The target was a tail assembly chaperone from Chloroflexota: MPKAPIELTLYDDADEPIIKLSRVTVPWGILKKAVRLSKTLTQKPEDISDEQIDELTDLVVMIFGEEKVTRDDLEKRADVNDMINVIQSIVSRGRGLVPNAPPAAGK

The starting antibody Fv, numbered sequentially along each of its heavy (HC) and light (LC) chains, was: VH: QVQLQESGPGLVKPSETLSLTCTVSGFSNEYFDINWIRQPPGKGLEWIGIITYQGLRAYNSAVKSRVTISKDTSKNQFSLKLSSVTAADTAVYYCAREAPDPEAENYGFYWGQGTLVTVSS VL: DIQMTQSPSSLSASVGDRVTITCRASQSVYDELNWYQQKPGKAPKLLIYYANRLESGVPSRFSGSGSGTDFTFTISSLQPEDIATYYCQQTRIFPYTFGQGTKLEIK

In silico complex, binder last:
């Protein structure tokens, strides 16, 4: 079964899309961090602390790979709502990846 | 096997709109992006634009003011419209499927066979 | 826009020769570089993706190397059916851009 990719768009100073990031395979270690961040990031955007933003940024670099994107790229070129959506996509994916999750049975 | 087929009129009059359809079939993965690329006869390749799986559109600045790429959500069909054409728009037009993840197998482009569009009075 | 400069623009070689084509990007495209073969009247055919990965069904005499801005495409032993124009393409930054092409002929 193919999986929907985790995607993120980067924009230039004129808000034009310039870079498309995509990842199908999510490392297991990222899931634990994504679950923790998703609980704190369900708040209003104005309530998100600088520390949470830094942690989110680092996690997104881990998701797409340091060889594909830098912290500076994300800080300058990513939309904040898109960054949060990356985390929530991973959490949704993780429910299907947990080893003891029941398989889709007889539905 | 994934197959892409471009279709549309081969002759378009100056100042009118060039309109092409790309039909994609035989794929096992619905998560793909469609690129449009053109090649004037005897010349190099020029990227026109992309529509991603999620509906993001990006266009080459050289044609951005005249181009629209769209997707028919009820079918695996994609369209290219280029308005106000001139002889400079005469080219073979290709659609190409791009894989969603650089680390997945079949990254890169799977091209249709192309269709020649001539802009002439 | 990222300019892709291919060298040489044309090349004449004998069957059995080692052929090398280079591609230089005006800024880093990481490893997001493809090599294509195009024969007259045909669509481009992908040979190498991700700078150095051989596409399925492509003969092993074709290879690619490099990262960042400098890339090399090699045919280890030229065959008669390799007469074509070869293109590099970066897929890192919109607009995706191609080298101007290298026309390869057999002496």
């Amino acid at each position: 079964m193919p999986k929907a990719p985790i995607e993120l768009t980067l924009y230039d100073d004129a808000d034009e899309p310039i870079i498309k990031l995509s990842r199908v395979t999510v490392p297991w270690g990222i899931l634990k961090k994504a679950v923790r961040l998703s609980k704190t990031l369900t708040q209003k955007p104005e309530d998100i602390s600088d520390e949470q933003i830094d942690e989110l940024t680092d996690l997104v670099v881990m998701i797409f790979g340091e060889e594909k994107v830098t912290r500076d790229d994300l800080e300058k070129r990513a939309d904040v709502n898109d960054m949060i959506n990356v985390i929530q996509s991973i959490v949704s994916r993780g429910r299907g990846l947990v080893p003891n999750a029941p398989p889709a049975a007889g539905k | 096997q994934v197959q892409l087929q471009e279709s549309g009129p081969g002759l378009v009059k100056p100042s009118e709109t060039l309109s092409l359809t790309c039909t994609v079939s035989g794929f096992s993965n619905e998560y793909f992006d469609i690129n449009w690329i053109r090649q004037p006869p005897g010349k190099g390749l020029e990227w026109i634009g992309i529509i991603t799986y999620q509906g993001l559109r990006a266009y080459n600045s050289a044609v951005k003011s005249r181009v629209t790429i769209s997707k028919d959500t009820s079918k695996n069909q994609f369209s290219l419209k280029l308005s106000s054409v001139t002889a400079a728009d005469t080219a073979v037009y290709y659609c190409a499927r791009e894989a969603p993840d650089p680390e997945a197998e079949n990254y890169g482009f799977y091209w249709g066979q192309g269709t020649l569009v001539t802009v002439s009075s | 826009d990222i300019q892709m400069t291919q060298s040489p623009s044309s090349l004449s070689a004998s069957v059995g020769d080692r052929v090398t084509i280079t591609c230089r990007a005006s800024q880093s495209v990481y490893d997001e570089l493809n090599w294509y073969q195009q024969k007259p009247g045909k669509a481009p055919k992908l040979l190498i993706y991700y700078a150095n990965r051989l596409e399925s069904g492509v003969p092993s005499r074709f290879s690619g190397s490099g990262s960042g801005t400098d890339f090399t495409f090699t045919i280890s032993s030229l065959q008669p059916e390799d007469i074509a124009t070869y293109y590099c393409q970066q897929t890192r930054i919109f607009p995706y851009t191609f080298g101007q092409g290298t026309k390869l002929e057999i002496k």

All structures and outcomes described here were computed, and none was measured.

The first mutant, with valine in place of HC Ile50 and serine in place of LC Tyr30, was predicted to be neutral. Valine lost a marginal contact with target Lys20, and serine only grazed target Glu67 and Lys68, where tyrosine had packed. A new salt bridge from LC Glu32 to that Lys68 may have compensated. The starting design remained the baseline.

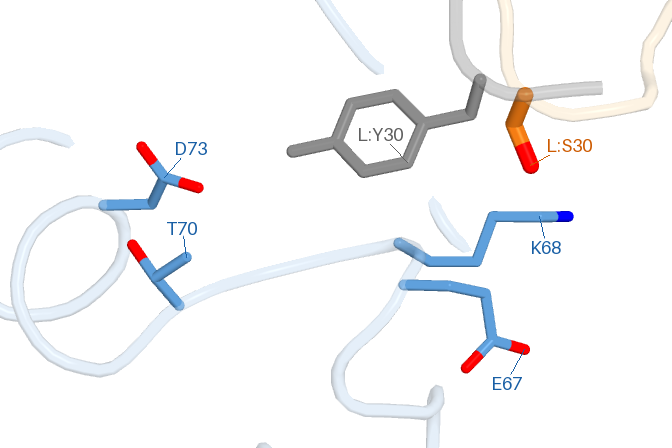
Serine in place of LC Tyr30 near target Glu67 and Lys68, with the old side chain gray, the new one orange and target residues blue. Each close-up shows one of several predicted models, with close polar atoms joined by dashes; the text follows the consensus of the predictions, so the two can differ.

Valine in place of HC Leu56 and tyrosine in place of HC Pro100 left predicted binding about the same. In a shifted pose, the shorter valine reached target Pro17 but no longer Thr9. Tyrosine lay against target Val24, giving up proline's packing on Pro5 and backbone hydrogen bond to Ser22. Neither substitution was kept.

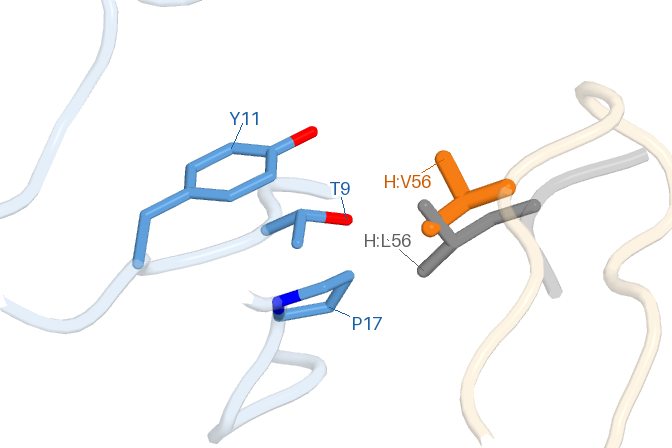
Valine in place of HC Leu56, with target Thr9, Tyr11 and Pro17.

Tryptophan in place of HC Tyr53, asparagine in place of HC Asp101 and alanine in place of LC Ile93 were together predicted to stabilize the complex. Tyrosine had made no lasting contact, whereas the larger indole covered target Pro5 and Glu7 and hydrogen-bonded to the glutamate. Asparagine still rested on target Val24 but lost the hydrogen bond to its backbone, and alanine only brushed target Ile18 and Ile19. HC Glu103 gained a hydrogen bond to the backbone of target Thr25. No substitution was isolated as the cause, and all three entered the baseline.

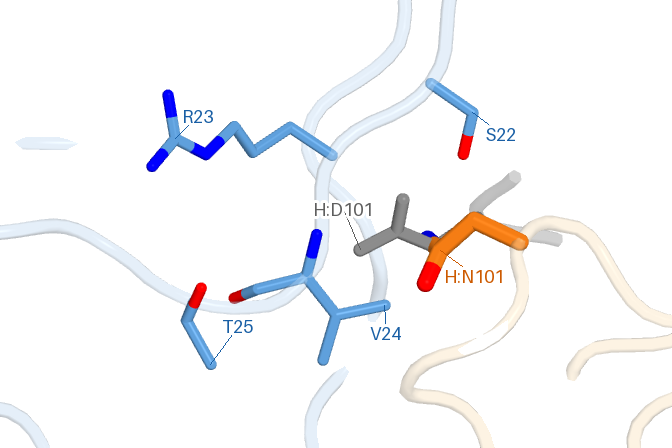
Asparagine in place of HC Asp101, with target Ser22 through Thr25.

A mutant with arginine in place of HC Gln54, aspartate in place of HC Gly55 and aspartate in place of HC Glu103 was predicted to be neutral. The first two positions hardly engaged the target. HC Asp103 added a salt bridge to target Arg23, perhaps offset by HC Asn101 losing its packing against target Val24. The baseline was unchanged.

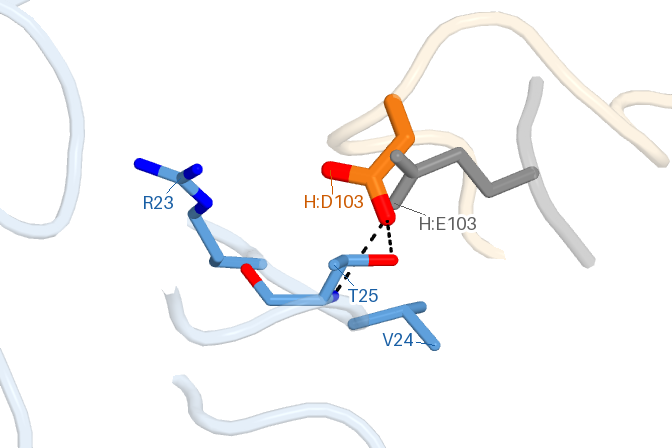
Aspartate in place of HC Glu103 near target Arg23, Val24 and Thr25, with the old binder overlaid on the new pose.

With alanine in place of LC Asp31, valine in place of LC Arg92 and tyrosine in place of LC Phe94, predicted binding was weaker. Target Lys68 lost both the aspartate's salt bridge and the arginine's hydrogen bond to its backbone. Valine only skimmed target Ile19, and tyrosine held target Pro17 and Ile18 but not Lys20. These losses may have added up, and the mutant was dropped.

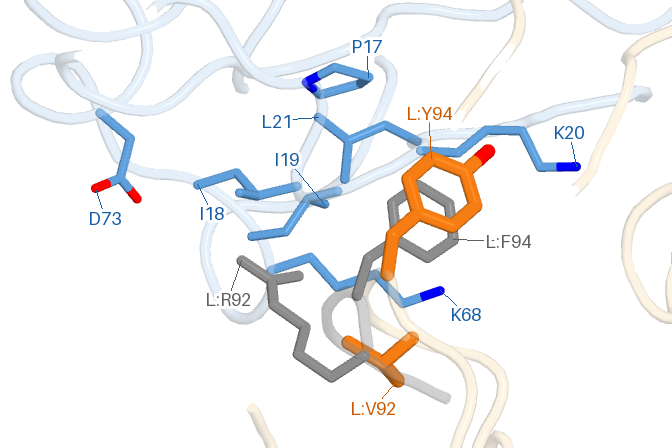
Tyrosine in place of LC Phe94 and valine in place of LC Arg92, with target Pro17 through Leu21 and Lys68.

Asparagine in place of HC Asp33 and tyrosine in place of HC Leu56 were predicted to be strongly deleterious. The uncharged amide could not keep the salt bridge to target Lys20, although HC Glu98 formed one instead. Tyrosine left target Thr9 and Pro17 to hydrogen-bond with target Asp82. Either the lost charge or the lost packing could have been responsible, and neither substitution was retained.

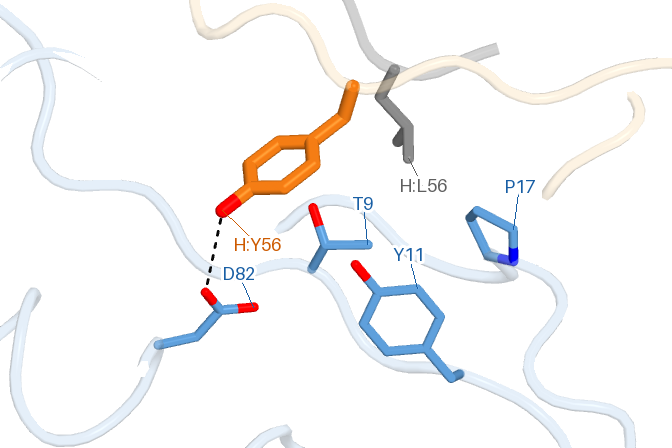
Tyrosine in place of HC Leu56, with target Thr9, Pro17 and Asp82.

Methionine in place of HC Leu56 and glutamine in place of LC Glu32 made little difference to predicted binding. The flexible, nonpolar methionine stayed on target Pro17 while releasing Thr9, as valine had, which suggested that Thr9 was the dispensable partner. Glutamine, like glutamate, only grazed target Lys68. The baseline stood.

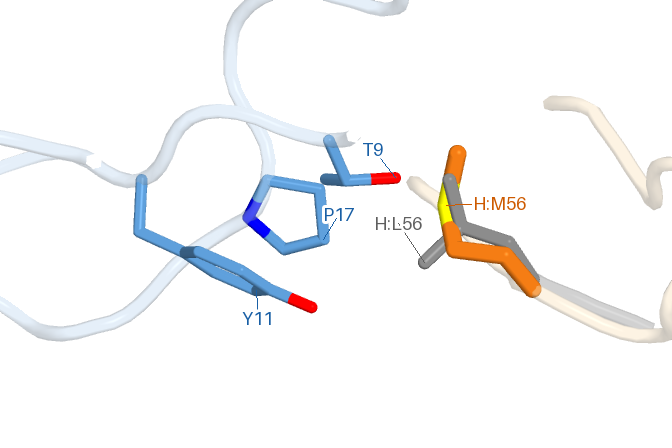
Methionine in place of HC Leu56, with target Thr9, Tyr11 and Pro17.

Lysine in place of LC Glu32, paired with valine in place of LC Tyr50, was predicted to be neutral. Both positions lost faint contacts with target Lys68, and LC Asp31 lost its salt bridge to it. A new bridge between LC Arg92 and target Asp73 possibly balanced this. The pair was not carried forward.

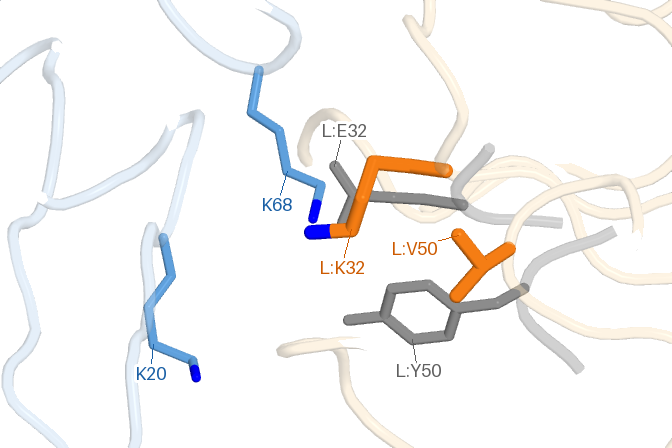
Lysine in place of LC Glu32 and valine in place of LC Tyr50, with target Lys20 and Lys68.

Alanine in place of HC Leu56, valine in place of HC Asn101 and glycine in place of LC Tyr30 were predicted to destabilize the complex. Alanine no longer reached target Thr9 and Pro17, and glycine had no side chain to lay against target Glu67 and Lys68. Valine extended its position's contact from target Val24 to Ser22 and Arg23, apparently too little to repay two vacated patches. The baseline was kept.

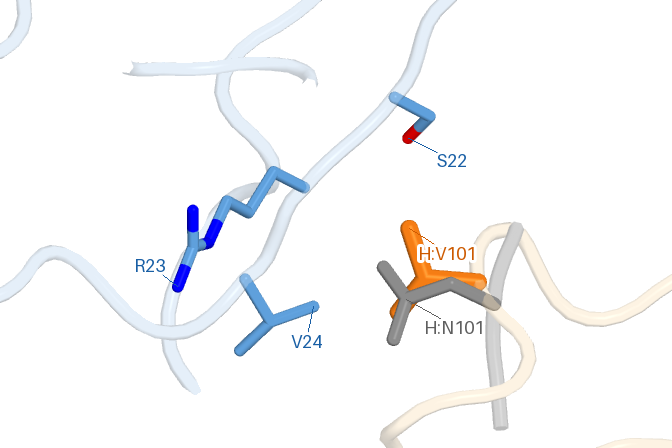
Valine in place of HC Asn101, with target Ser22, Arg23 and Val24.

With asparagine in place of HC Tyr31 and isoleucine in place of LC Phe94, predicted binding was much weaker. Asparagine kept target Ala4 and Pro5 but lost Lys3, while isoleucine kept target Pro17 and Ile18 but lost Lys20. Aromatic rings pack well along lysine side chains, so removing them may have been costly. HC Asp33 also came close to the like-charged target Glu7. The mutant was discarded.

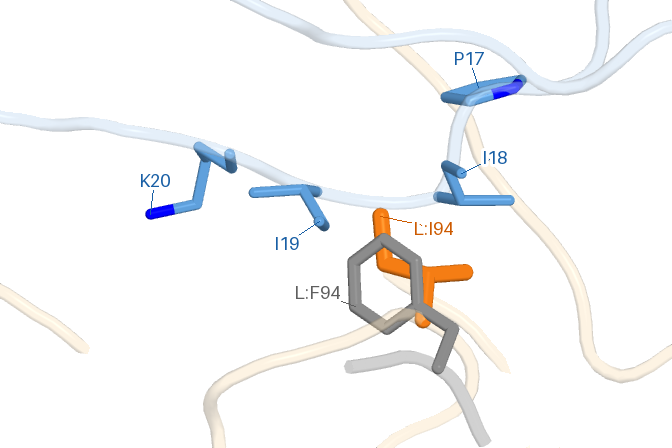
Isoleucine in place of LC Phe94, with target Pro17 through Lys20.

Tryptophan in place of both HC Leu56 and HC Arg57, with isoleucine in place of HC Ala58, was predicted to destabilize the complex severely. HC Trp56 lay on target Lys20 rather than Thr9 and Pro17, and HC Trp57 reached target Gly106 and Lys107. Isoleucine settled against target Pro17, while LC Phe94 lost that contact. The added bulk probably crowded this patch, and none of it was kept.

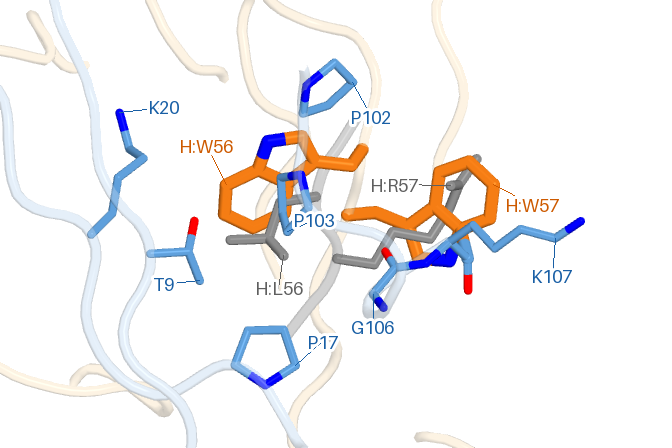
Tryptophan in place of HC Leu56 and HC Arg57, with target Thr9, Pro17, Lys20, Gly106 and Lys107.

A mutant carrying aspartate in place of HC Asn29, lysine in place of LC Glu32 and tryptophan in place of LC Phe94 was predicted to be neutral. Aspartate stayed against target Pro2, and lysine remained peripheral. Unlike tyrosine and isoleucine, tryptophan preserved all of phenylalanine's contacts, including target Lys20, which may explain why it was tolerated. The baseline did not change.

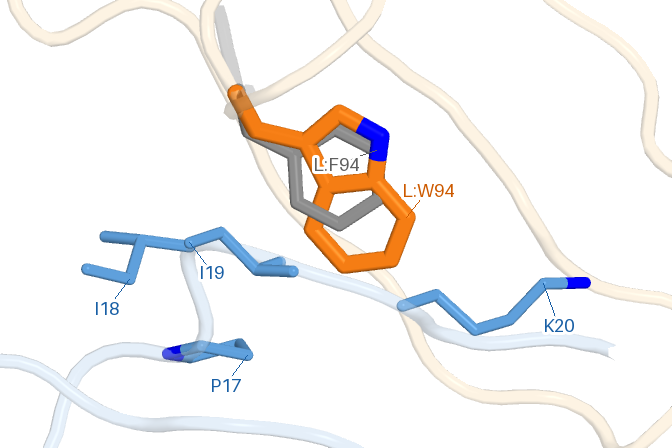
Tryptophan in place of LC Phe94, with target Pro17 through Lys20.

Serine in place of LC Asp31 and aspartate in place of LC Glu32 left predicted binding essentially unchanged. Neither new residue held the target, so the salt bridge to its Lys68 disappeared. In possible compensation, LC Tyr50 leaned on that lysine and LC Arg92 paired with target Asp73. These substitutions were set aside.

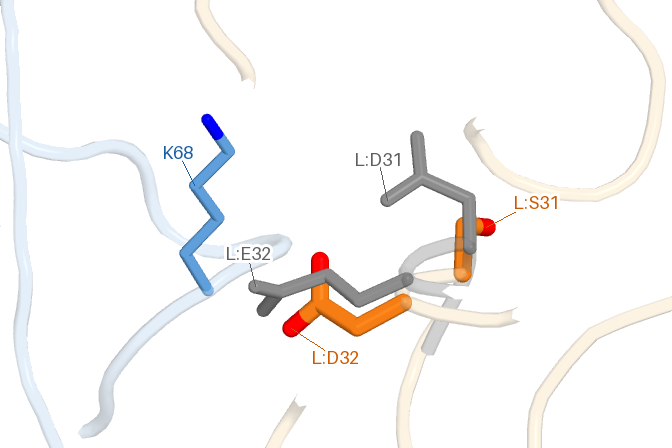
Aspartate in place of LC Glu32 and serine in place of LC Asp31, with target Lys68.

Proline in place of HC Glu30 and valine in place of LC Tyr30 were predicted to be beneficial. Proline just reached target Pro2, where glutamate had made no stable contact. Valine covered target Glu67 and Lys68 as tyrosine had, and LC Arg92 came off target Ile19. The contacts did not explain the gain, though proline may have stiffened its loop. Both substitutions joined the baseline.

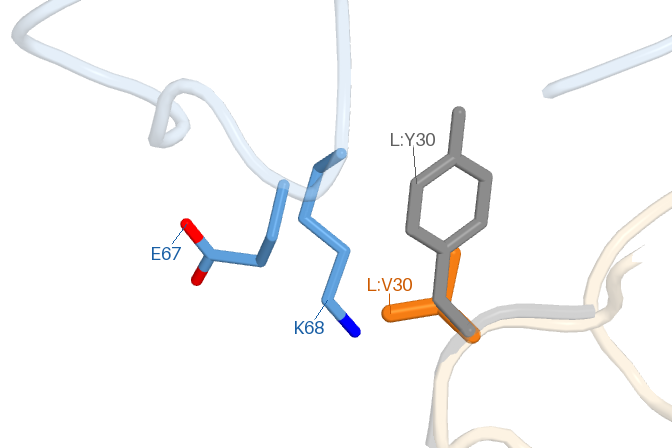
Valine in place of LC Tyr30, with target Glu67 and Lys68.

Aspartate in place of HC Glu103, serine in place of LC Asp31 and tyrosine in place of LC Glu32 were predicted to be neutral. The shorter aspartate lost hydrogen bonds to the backbone of target Val24 and Thr25, and the salt bridges to target Lys68 gave way to tyrosine packing. Why these losses cost so little was unclear, and the baseline stayed.

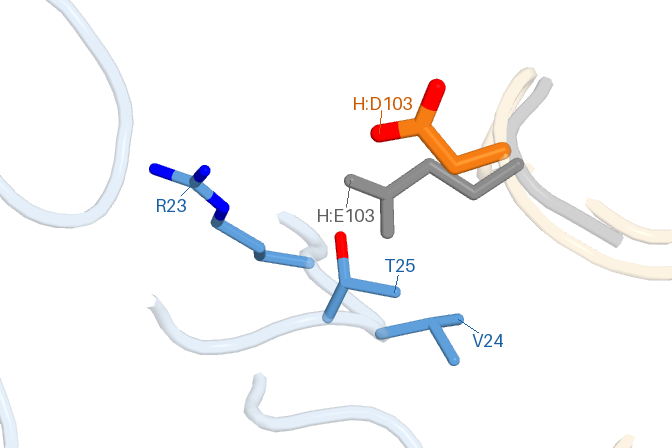
Aspartate in place of HC Glu103, with target Arg23, Val24 and Thr25.

The best design carried HC Pro30, Trp53 and Asn101 with LC Val30 and Ala93, and its predicted binding was much stronger than at the start: VH: QVQLQESGPGLVKPSETLSLTCTVSGFSNPYFDINWIRQPPGKGLEWIGIITWQGLRAYNSAVKSRVTISKDTSKNQFSLKLSSVTAADTAVYYCAREAPNPEAENYGFYWGQGTLVTVSS VL: DIQMTQSPSSLSASVGDRVTITCRASQSVVDELNWYQQKPGKAPKLLIYYANRLESGVPSRFSGSGSGTDFTFTISSLQPEDIATYYCQQTRAFPYTFGQGTKLEIK

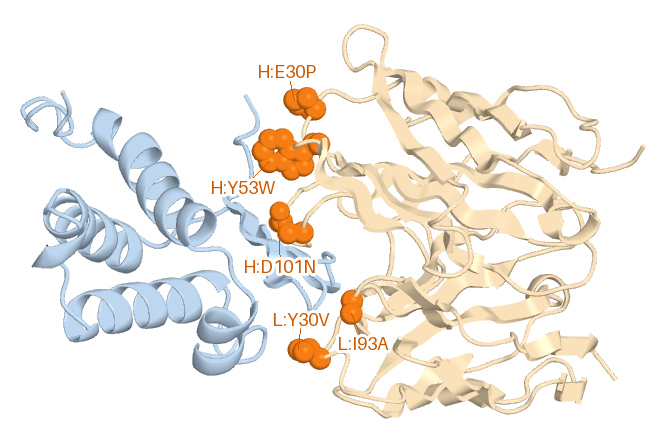
The final complex, with the target pale blue, the binder pale orange and side chains that differ from the start as orange spheres.

Overall, the predictions favored aromatic side chains at HC 31, over target Lys3 to Pro5, and at HC 53, where tryptophan met target Pro5 and Glu7. At LC 94 they favored phenylalanine or tryptophan, reaching target Pro17 and Lys20 while pairing backbone to backbone with Ile18. Preferred designs also had a medium-sized nonpolar residue at HC 56 on target Pro17, and aspartate at HC 33 opposite target Lys20. Valine at LC 30, together with proline at HC 30, was favored, and LC Arg92 was retained beside target Lys68. The charges at LC 31 and 32 were replaceable.

Because substitutions always came in groups, the cautions remained inferences. The predictions disfavored mutants that put alanine or a bulky aromatic at HC 56, neutralized HC Asp33, removed the rings at HC 31 and LC 94, or took away LC Asp31 and Arg92 together.